Mutating a minibinder against a DUF47 family protein

An arginine on a helical face of the target pairs with acidic side chains from both a helix and a loop of the starting binder. The target is a DUF47 family protein from Rhodobacterales, and the binder is a 65-residue minibinder. Every structure and binding outcome here is a computed prediction, with nothing measured.

Target sequence: MVLNLRLFPKTSDLENKVDSFFLKLAEAGVIYRLAVRNYLREGLSEEYTTRFEQVCDIETSADTLRSEIKLAIYSDLLIPDSRGDVLGLIETADEVFSLMKTSLWAFSIESPTIDEELVPGYRRLTNMVAKAVDELATGARVFFQSPHLVSSYVAKVNLYEKEADKLSSNLKKQIFSSNIELALKLHLREFVDRIDSIADHAEDVADRLTIYAIKRQS

Starting binder: GLSKSQTKAKIFKEYLADVSPGENTGPAYTYFADSLKKDIVNAKTEDDKDKAQQALKEVIAAYNQ

Predicted complex (target, then binder):
């Protein structure tokens, strides 16, 4: 038996799993956008609950993929820097899934009252956050075959995160200028921060992706 | 209920109804089309494969409207 001839995990198999992971991230981002829109229109409804459950199901599937990717990387006795970078990327990206799920869970539990005049600000912020997740997922999916394209997607993530910060700040100013009690202002601000944090974390993943893409090009 | 593939087609159509004029829908189309292509390849039964193929046709048709 020749133990030292153990086959490395095939690059195409690992790449396919990573691609599927980021495909699920992109799908979850679309569903997150729809869930928040549904809440802003109708509050807690069957439609909202369905979208929340779909995000949970995708996150569970993404967790399974993450475990399979980790097993594939750790079963390789020779772990090159690029595989460690893939693990770091997946672990950091898992936080974006978690924030989307936790955001929707918080809506379902806390049921914040969002007055009609505040709705457009929440929609604009959520749409911008979803765009950041879109660009992150696209950048991560081209990483293996076209690492030279990653920087353009990361630049878009950074742009959308900056726009999300502006929208978040403006919405908070609107909340705290409104004629509602402080407890509700604080509650509404918390949900602005929950939504905005998704774009912040997408930017963190994009920054890691930039570093890994530079290393792969070298 | 709906299958996983049929649910994806429904979600994509709802997304298209939600987007603003001029919004770039190409990335989402690519994600949902690629996801359904994987469903076709990975289908365990002919029924699941047929549903994934039909869902992909629906996504393509919705995008090209």
């Amino acid at each position: 038996m020749v133990l030292n001839l153990r086959l490395f995990p095939k690059t195409s198999d690992l790449e396919n799993k990573v691609d599927s992971f980021f495909l699920k991230l992109a799908e979850a981002g679309v569903i997150y956008r729809l869930a928040v829109r549904n809440y802003l229109r109708e509050g807690l409804s069957e439609e909202y609950t369905t979208r929340f459950e779909q995000v949970c199901d995708i996150e569970t599937s993404a967790d399974t993929l993450r475990s399979e990717i980790k097993l594939a990387i750790y079963s390789d006795l020779l772990i090159p820097d690029s595989r460690g970078d893939v693990l770091g990327l997946i672990e950091t990206a898992d936080e974006v899934f978690s924030l989307m799920k936790t955001s929707l869970w918080a809506f379902s539990i806390e049921s914040p009252t969002i007055d009609e005049e505040l709705v457009p600000g929440y929609r604009r912020l959520t749409n911008m956050v979803a765009k950041a997740v879109d660009e992150l997922a696209t950048g991560a999916r081209v990483f293996f075959q076209s690492p030279h394209l990653v920087s353009s997607y990361v630049a878009k993530v950074n742009l959308y995160e900056k726009e999300a910060d502006k929208l978040s700040s403006n919405l908070k100013k609107q909340i705290f200028s409104s004629n509602i009690e402080l407890a509700l202002k604080l509650h509404l601000r918390e949900f602005v921060d929950r939504i905005d944090s998704i774009a912040d974390h997408a930017e963190d993943v994009a920054d890691r992706l930039t570093i890994y893409a530079i290393k792969r090009q070298s | 209920g709906l299958s996983k593939s049929q649910t994806k087609a429904k979600i994509f159509k709802e997304y298209l109804a939600d987007v603003s004029p001029g919004e770039n829908t190409g990335p989402a189309y690519t994600y949902f089309a690629d996801s359904l292509k994987k469903d076709i390849v990975n289908a365990k039964t002919e029924d699941d494969k047929d549903k994934a193929q039909q869902a992909l046709k629906e996504v393509i048709a919705a995008y090209n409207q």

Each round makes a mutation in the template, the best binder so far.

Round 1. What is the verdict on T7→H: tighter, looser or the same binding?

Result: Far looser, by prediction. Binder T7, in helix 1, only grazes target Q54, yet with histidine there the binder cannot be placed reliably on the target. So slight a contact does not explain so large a loss.

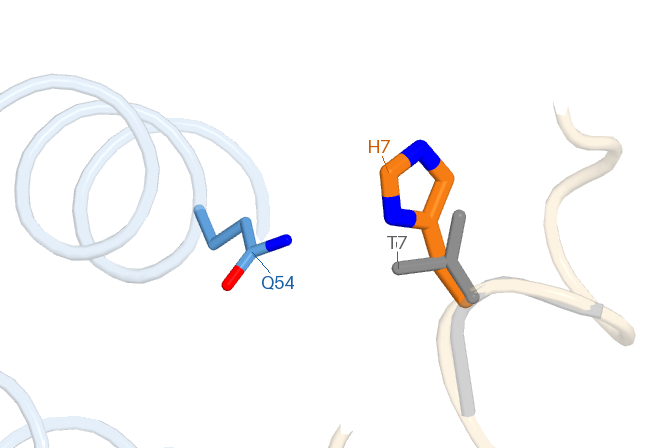
T7→H overlaid on the template's pose near target Q54, with the old side chain gray, the new one orange and the target residue blue. Each close-up shows one of several predicted models, with close polar atoms joined by dashes; the text follows the consensus of the predictions, so the two can differ.

Round 2. Does S35→F undermine what the template already does well?

Result: Yes, it severely undermines predicted binding. Binder S35, in helix 2, rests against target L23 and hydrogen bonds to target E27. The variant has no dependable binding arrangement, perhaps because the ring is too bulky for this spot.

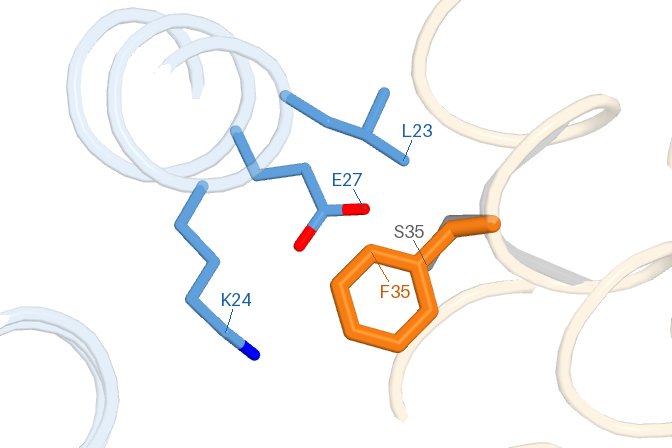
S35→F overlaid on the template's pose, with target L23, K24 and E27.

Round 3. Might the E14→D variant be expected to bind more poorly?

Result: No; it is expected to bind better, and it becomes the template. Binder E14, in helix 1, forms a salt bridge with target R51 but lies near the like charge of target E47. Aspartate, one carbon shorter, keeps the bridge without that close approach, and binder F32 gains contact with target E27. Either change may contribute in this template.

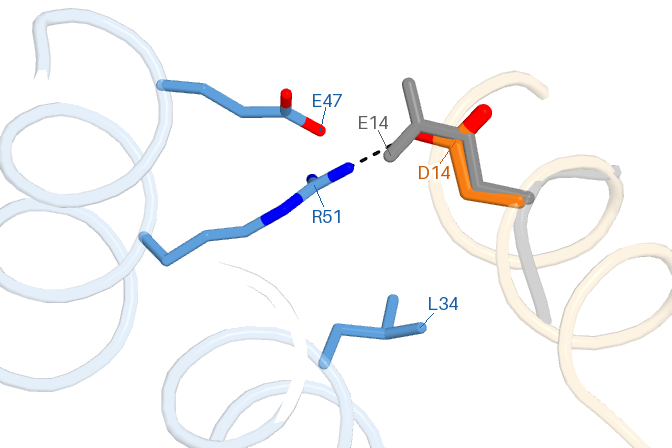
E14→D with target L34, E47 and R51.

Round 4. Were the binder to carry S35→R, how would it fare against the target?

Result: Far worse than the template, as modelled. Serine's hydrogen bond to target E27 is gone and the binder sits differently, with arginine touching target N158 and pairing with target E203. The long side chain probably cannot fit where serine does.

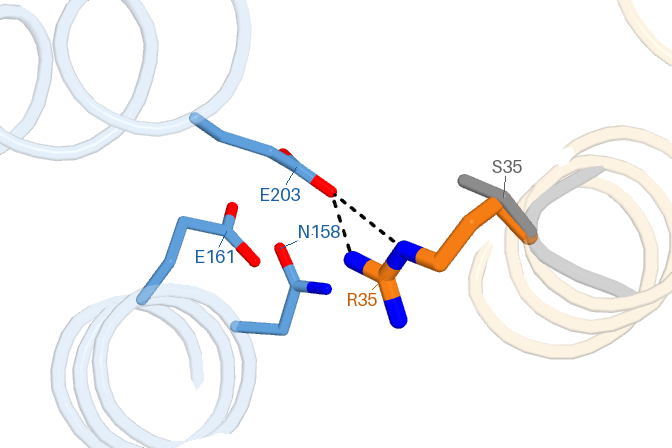
S35→R with the old binder overlaid on the new pose, beside target N158, E161 and E203.

Round 5. Does the Y31→T variant gain or lose affinity compared with the template?

Result: It gains predicted affinity, and the template now carries E14→D + Y31→T. Binder Y31, in helix 2, lies against target L23, A26, D134 and A137, hydrogen bonding to the D134 backbone and to T138. Threonine keeps only L23 and A26 and adds target E27. Its small, branched side chain may let the helix settle more comfortably, outweighing the lost hydrogen bonds. The gain comes even though binder D14 now sits near the negative charge of target E47.

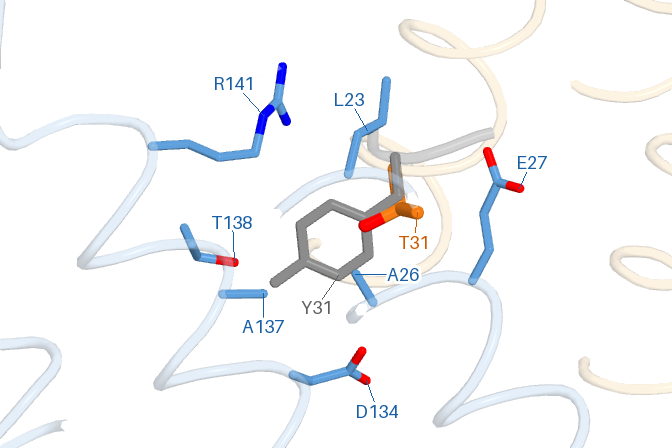
Y31→T with target L23, A26, E27, D134, A137 and T138.

Round 6. Is binding tighter, looser or the same with S35→D?

Result: About the same in the prediction, so the template stays. Aspartate trades the hydrogen bond to target E27 for packing against target L23 and E27 and a salt bridge with target K24. Repulsion from E27, and between binder K8 and target K24, may cancel the benefit.

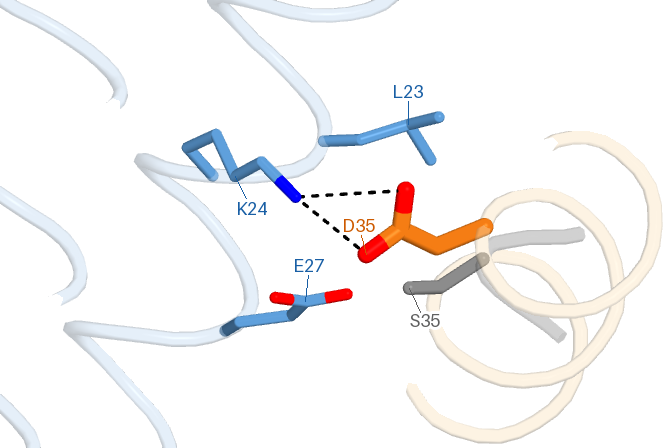
S35→D with target L23, K24 and E27.

Round 7. Does E23→Y undermine the template's hold on the target?

Result: No, it is predicted to keep pace, and is not adopted. Binder E23, in the loop, bridges to target R33 and leans on target K131. Tyrosine keeps only the K131 contact, while binder D18 exchanges target R123 for R41. The loop's salt bridge seems dispensable, possibly because D18 also pairs with R33.

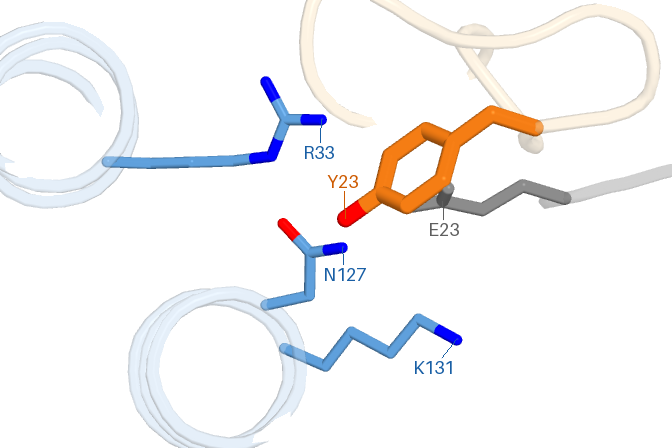
E23→Y with target R33, N127 and K131.

Round 8. Might S35→A be expected to weaken binding?

Result: No; modelled binding is similar, and serine stays. Alanine touches target L23 and cannot hydrogen bond to target E27. This suggests that the large losses with phenylalanine and arginine owe more to their size than to the missing bond.

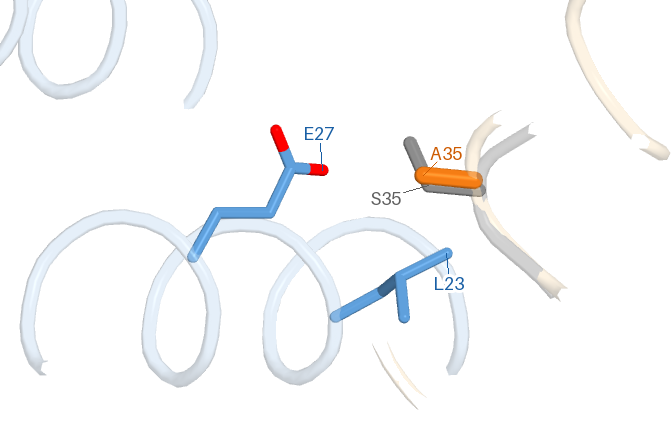
S35→A with target L23 and E27.

Round 9. Were the binder to carry T7→K, how would it fare?

Result: On par with the template, by prediction, so threonine remains. Lysine gives up the faint touch on target Q54 and finds no lasting partner. That contact appears unimportant, which leaves the loss with histidine, on an earlier template, unexplained.

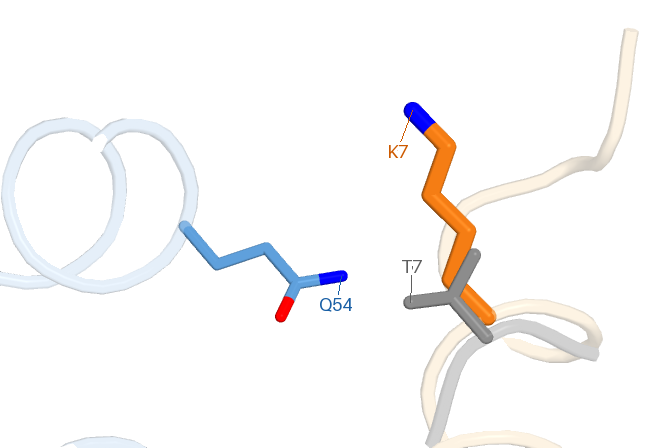
T7→K with target Q54.

Round 10. Does D14→E gain or lose affinity for the target?

Result: Neither; computed affinity is conserved, and aspartate stays. Both residues bridge to target R51 and lie near target E47, although glutamate loses the packing against R51. This reverses round 3 at no clear cost, so aspartate's advantage seems to depend on its surroundings: with binder T31 present, neither acid escapes E47.

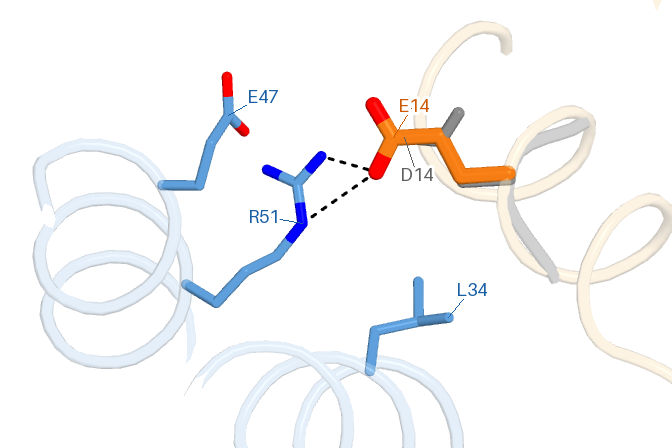
D14→E with target L34, E47 and R51.

Round 11. What is the verdict on D14→Y: tighter, looser or the same?

Result: Much the same, as computed, and the template is unchanged. Tyrosine loses the salt bridge with target R51 but also the repulsion from target E47. It lies against target L34, E47 and R51 and hydrogen bonds to target R41, contacts that plausibly make up for the charge pair.

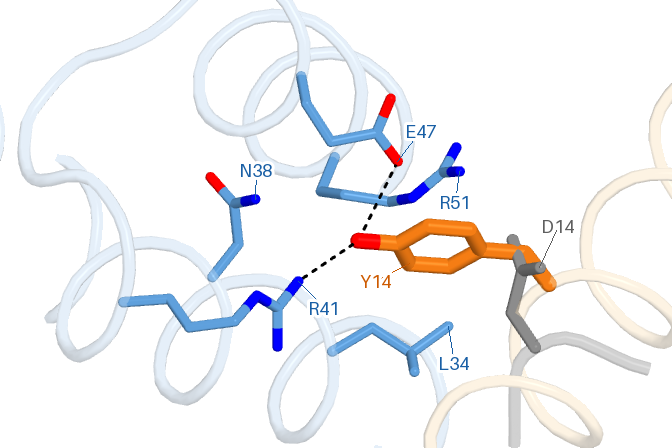
D14→Y with target L34, R41, E47 and R51.

Round 12. Does K38→I undermine what the template does well?

Result: No, predicted binding holds level, and lysine is retained. Binder K38, in helix 2, pairs with target D19 and rests on target L23, whereas isoleucine merely brushes target S20 and L23. The salt bridge may add little, as is common where water competes for the charges.

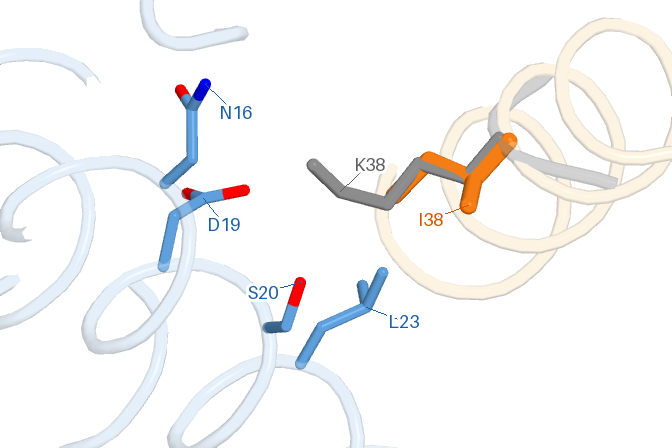
K38→I with target N16, D19, S20 and L23.

Round 13. Might the A33→V variant bind more poorly?

Result: No; similar binding is expected, and alanine stays. Neither residue at this helix 2 position keeps in contact with the target, so the extra bulk presumably has nothing to act on.

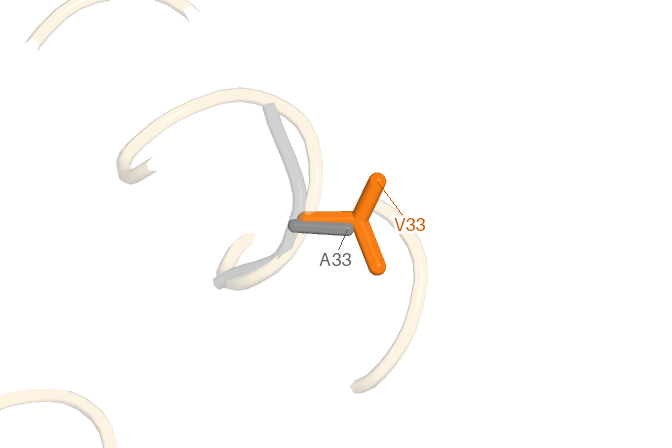
A33→V, with no target residue near enough to draw.

Round 14. How would a binder carrying P27→Y fare against the target?

Result: Level with the template in the prediction, so it is not carried forward. Binder P27, in helix 2, skims target D134 and E135. Tyrosine makes fuller contact with D134, binder Y15 reaches target L34, and binder D18 swaps target R123 for R41. The added packing brings no evident benefit.

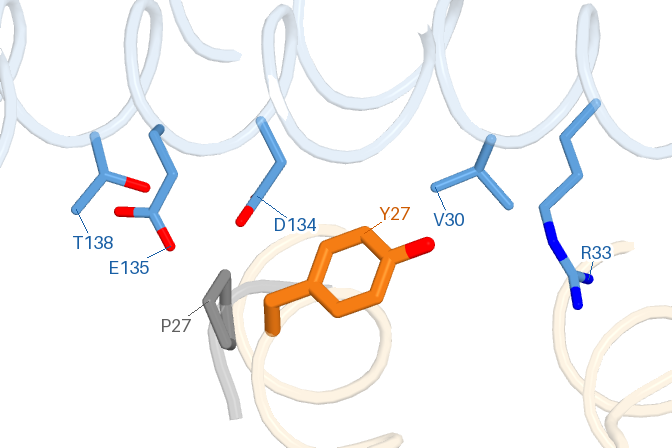
P27→Y with target V30, R33, D134, E135 and T138.

Round 15. Does Y15→D gain or lose affinity compared with the template?

Result: It loses predicted affinity, and tyrosine stays. Binder Y15, in helix 1, lies across target V30 and R33. Aspartate touches target V30 and L34 and even forms a salt bridge with R33. A likely reason for the loss is that a small charged group covers this nonpolar patch poorly and must shed water to sit there.

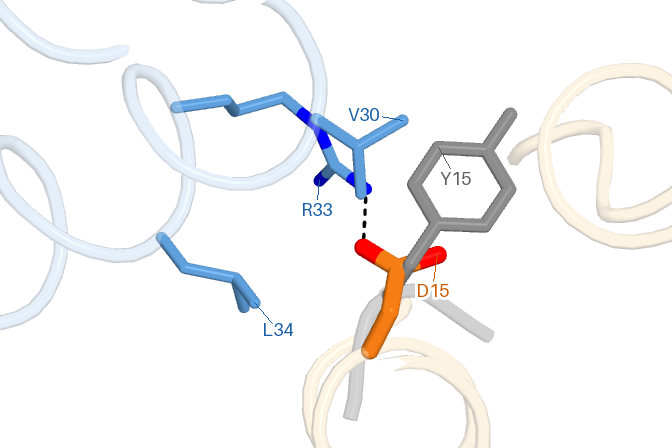
Y15→D with target V30, R33 and L34.

The best design of the series carries E14→D + Y31→T and is predicted to bind far better than the start, with a confidently modelled interface.

Final binder: GLSKSQTKAKIFKDYLADVSPGENTGPAYTTFADSLKKDIVNAKTEDDKDKAQQALKEVIAAYNQ

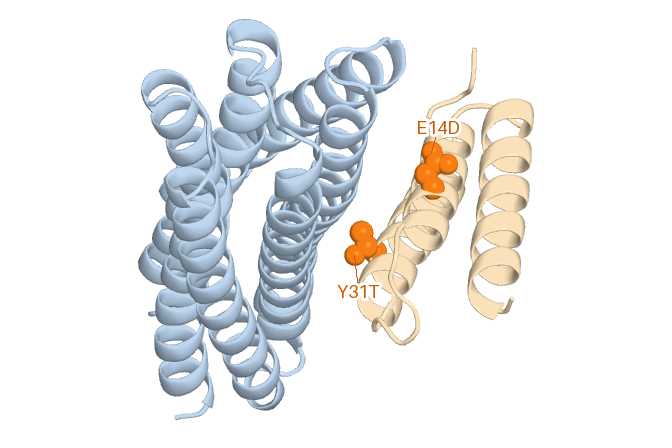
The final complex, with the target pale blue, the binder pale orange and the side chains that differ from the start as orange spheres.

What does this target want from a binder? The predictions favor uncharged side chains over its nonpolar strip: binder I11 on target I31, binder Y15 and F32 on target V30, and binder T31 on target L23 and A26. Position 15 does better with tyrosine than aspartate, and position 31 with compact threonine than tyrosine. Binder D18 pairs with target R33, R37 and R123, and binder D34 with target R141, though these acids, like I11 and F32, are untested by mutation.

Binder position 14 accepts aspartate, glutamate or tyrosine beside target R51 once T31 is present, and positions 23, 27, 33 and 38 tolerate the substitutions tried. Position 35 favors something small, whether serine, alanine or aspartate. The predictions argue against bulk at 35, aspartate at 15 and histidine at 7.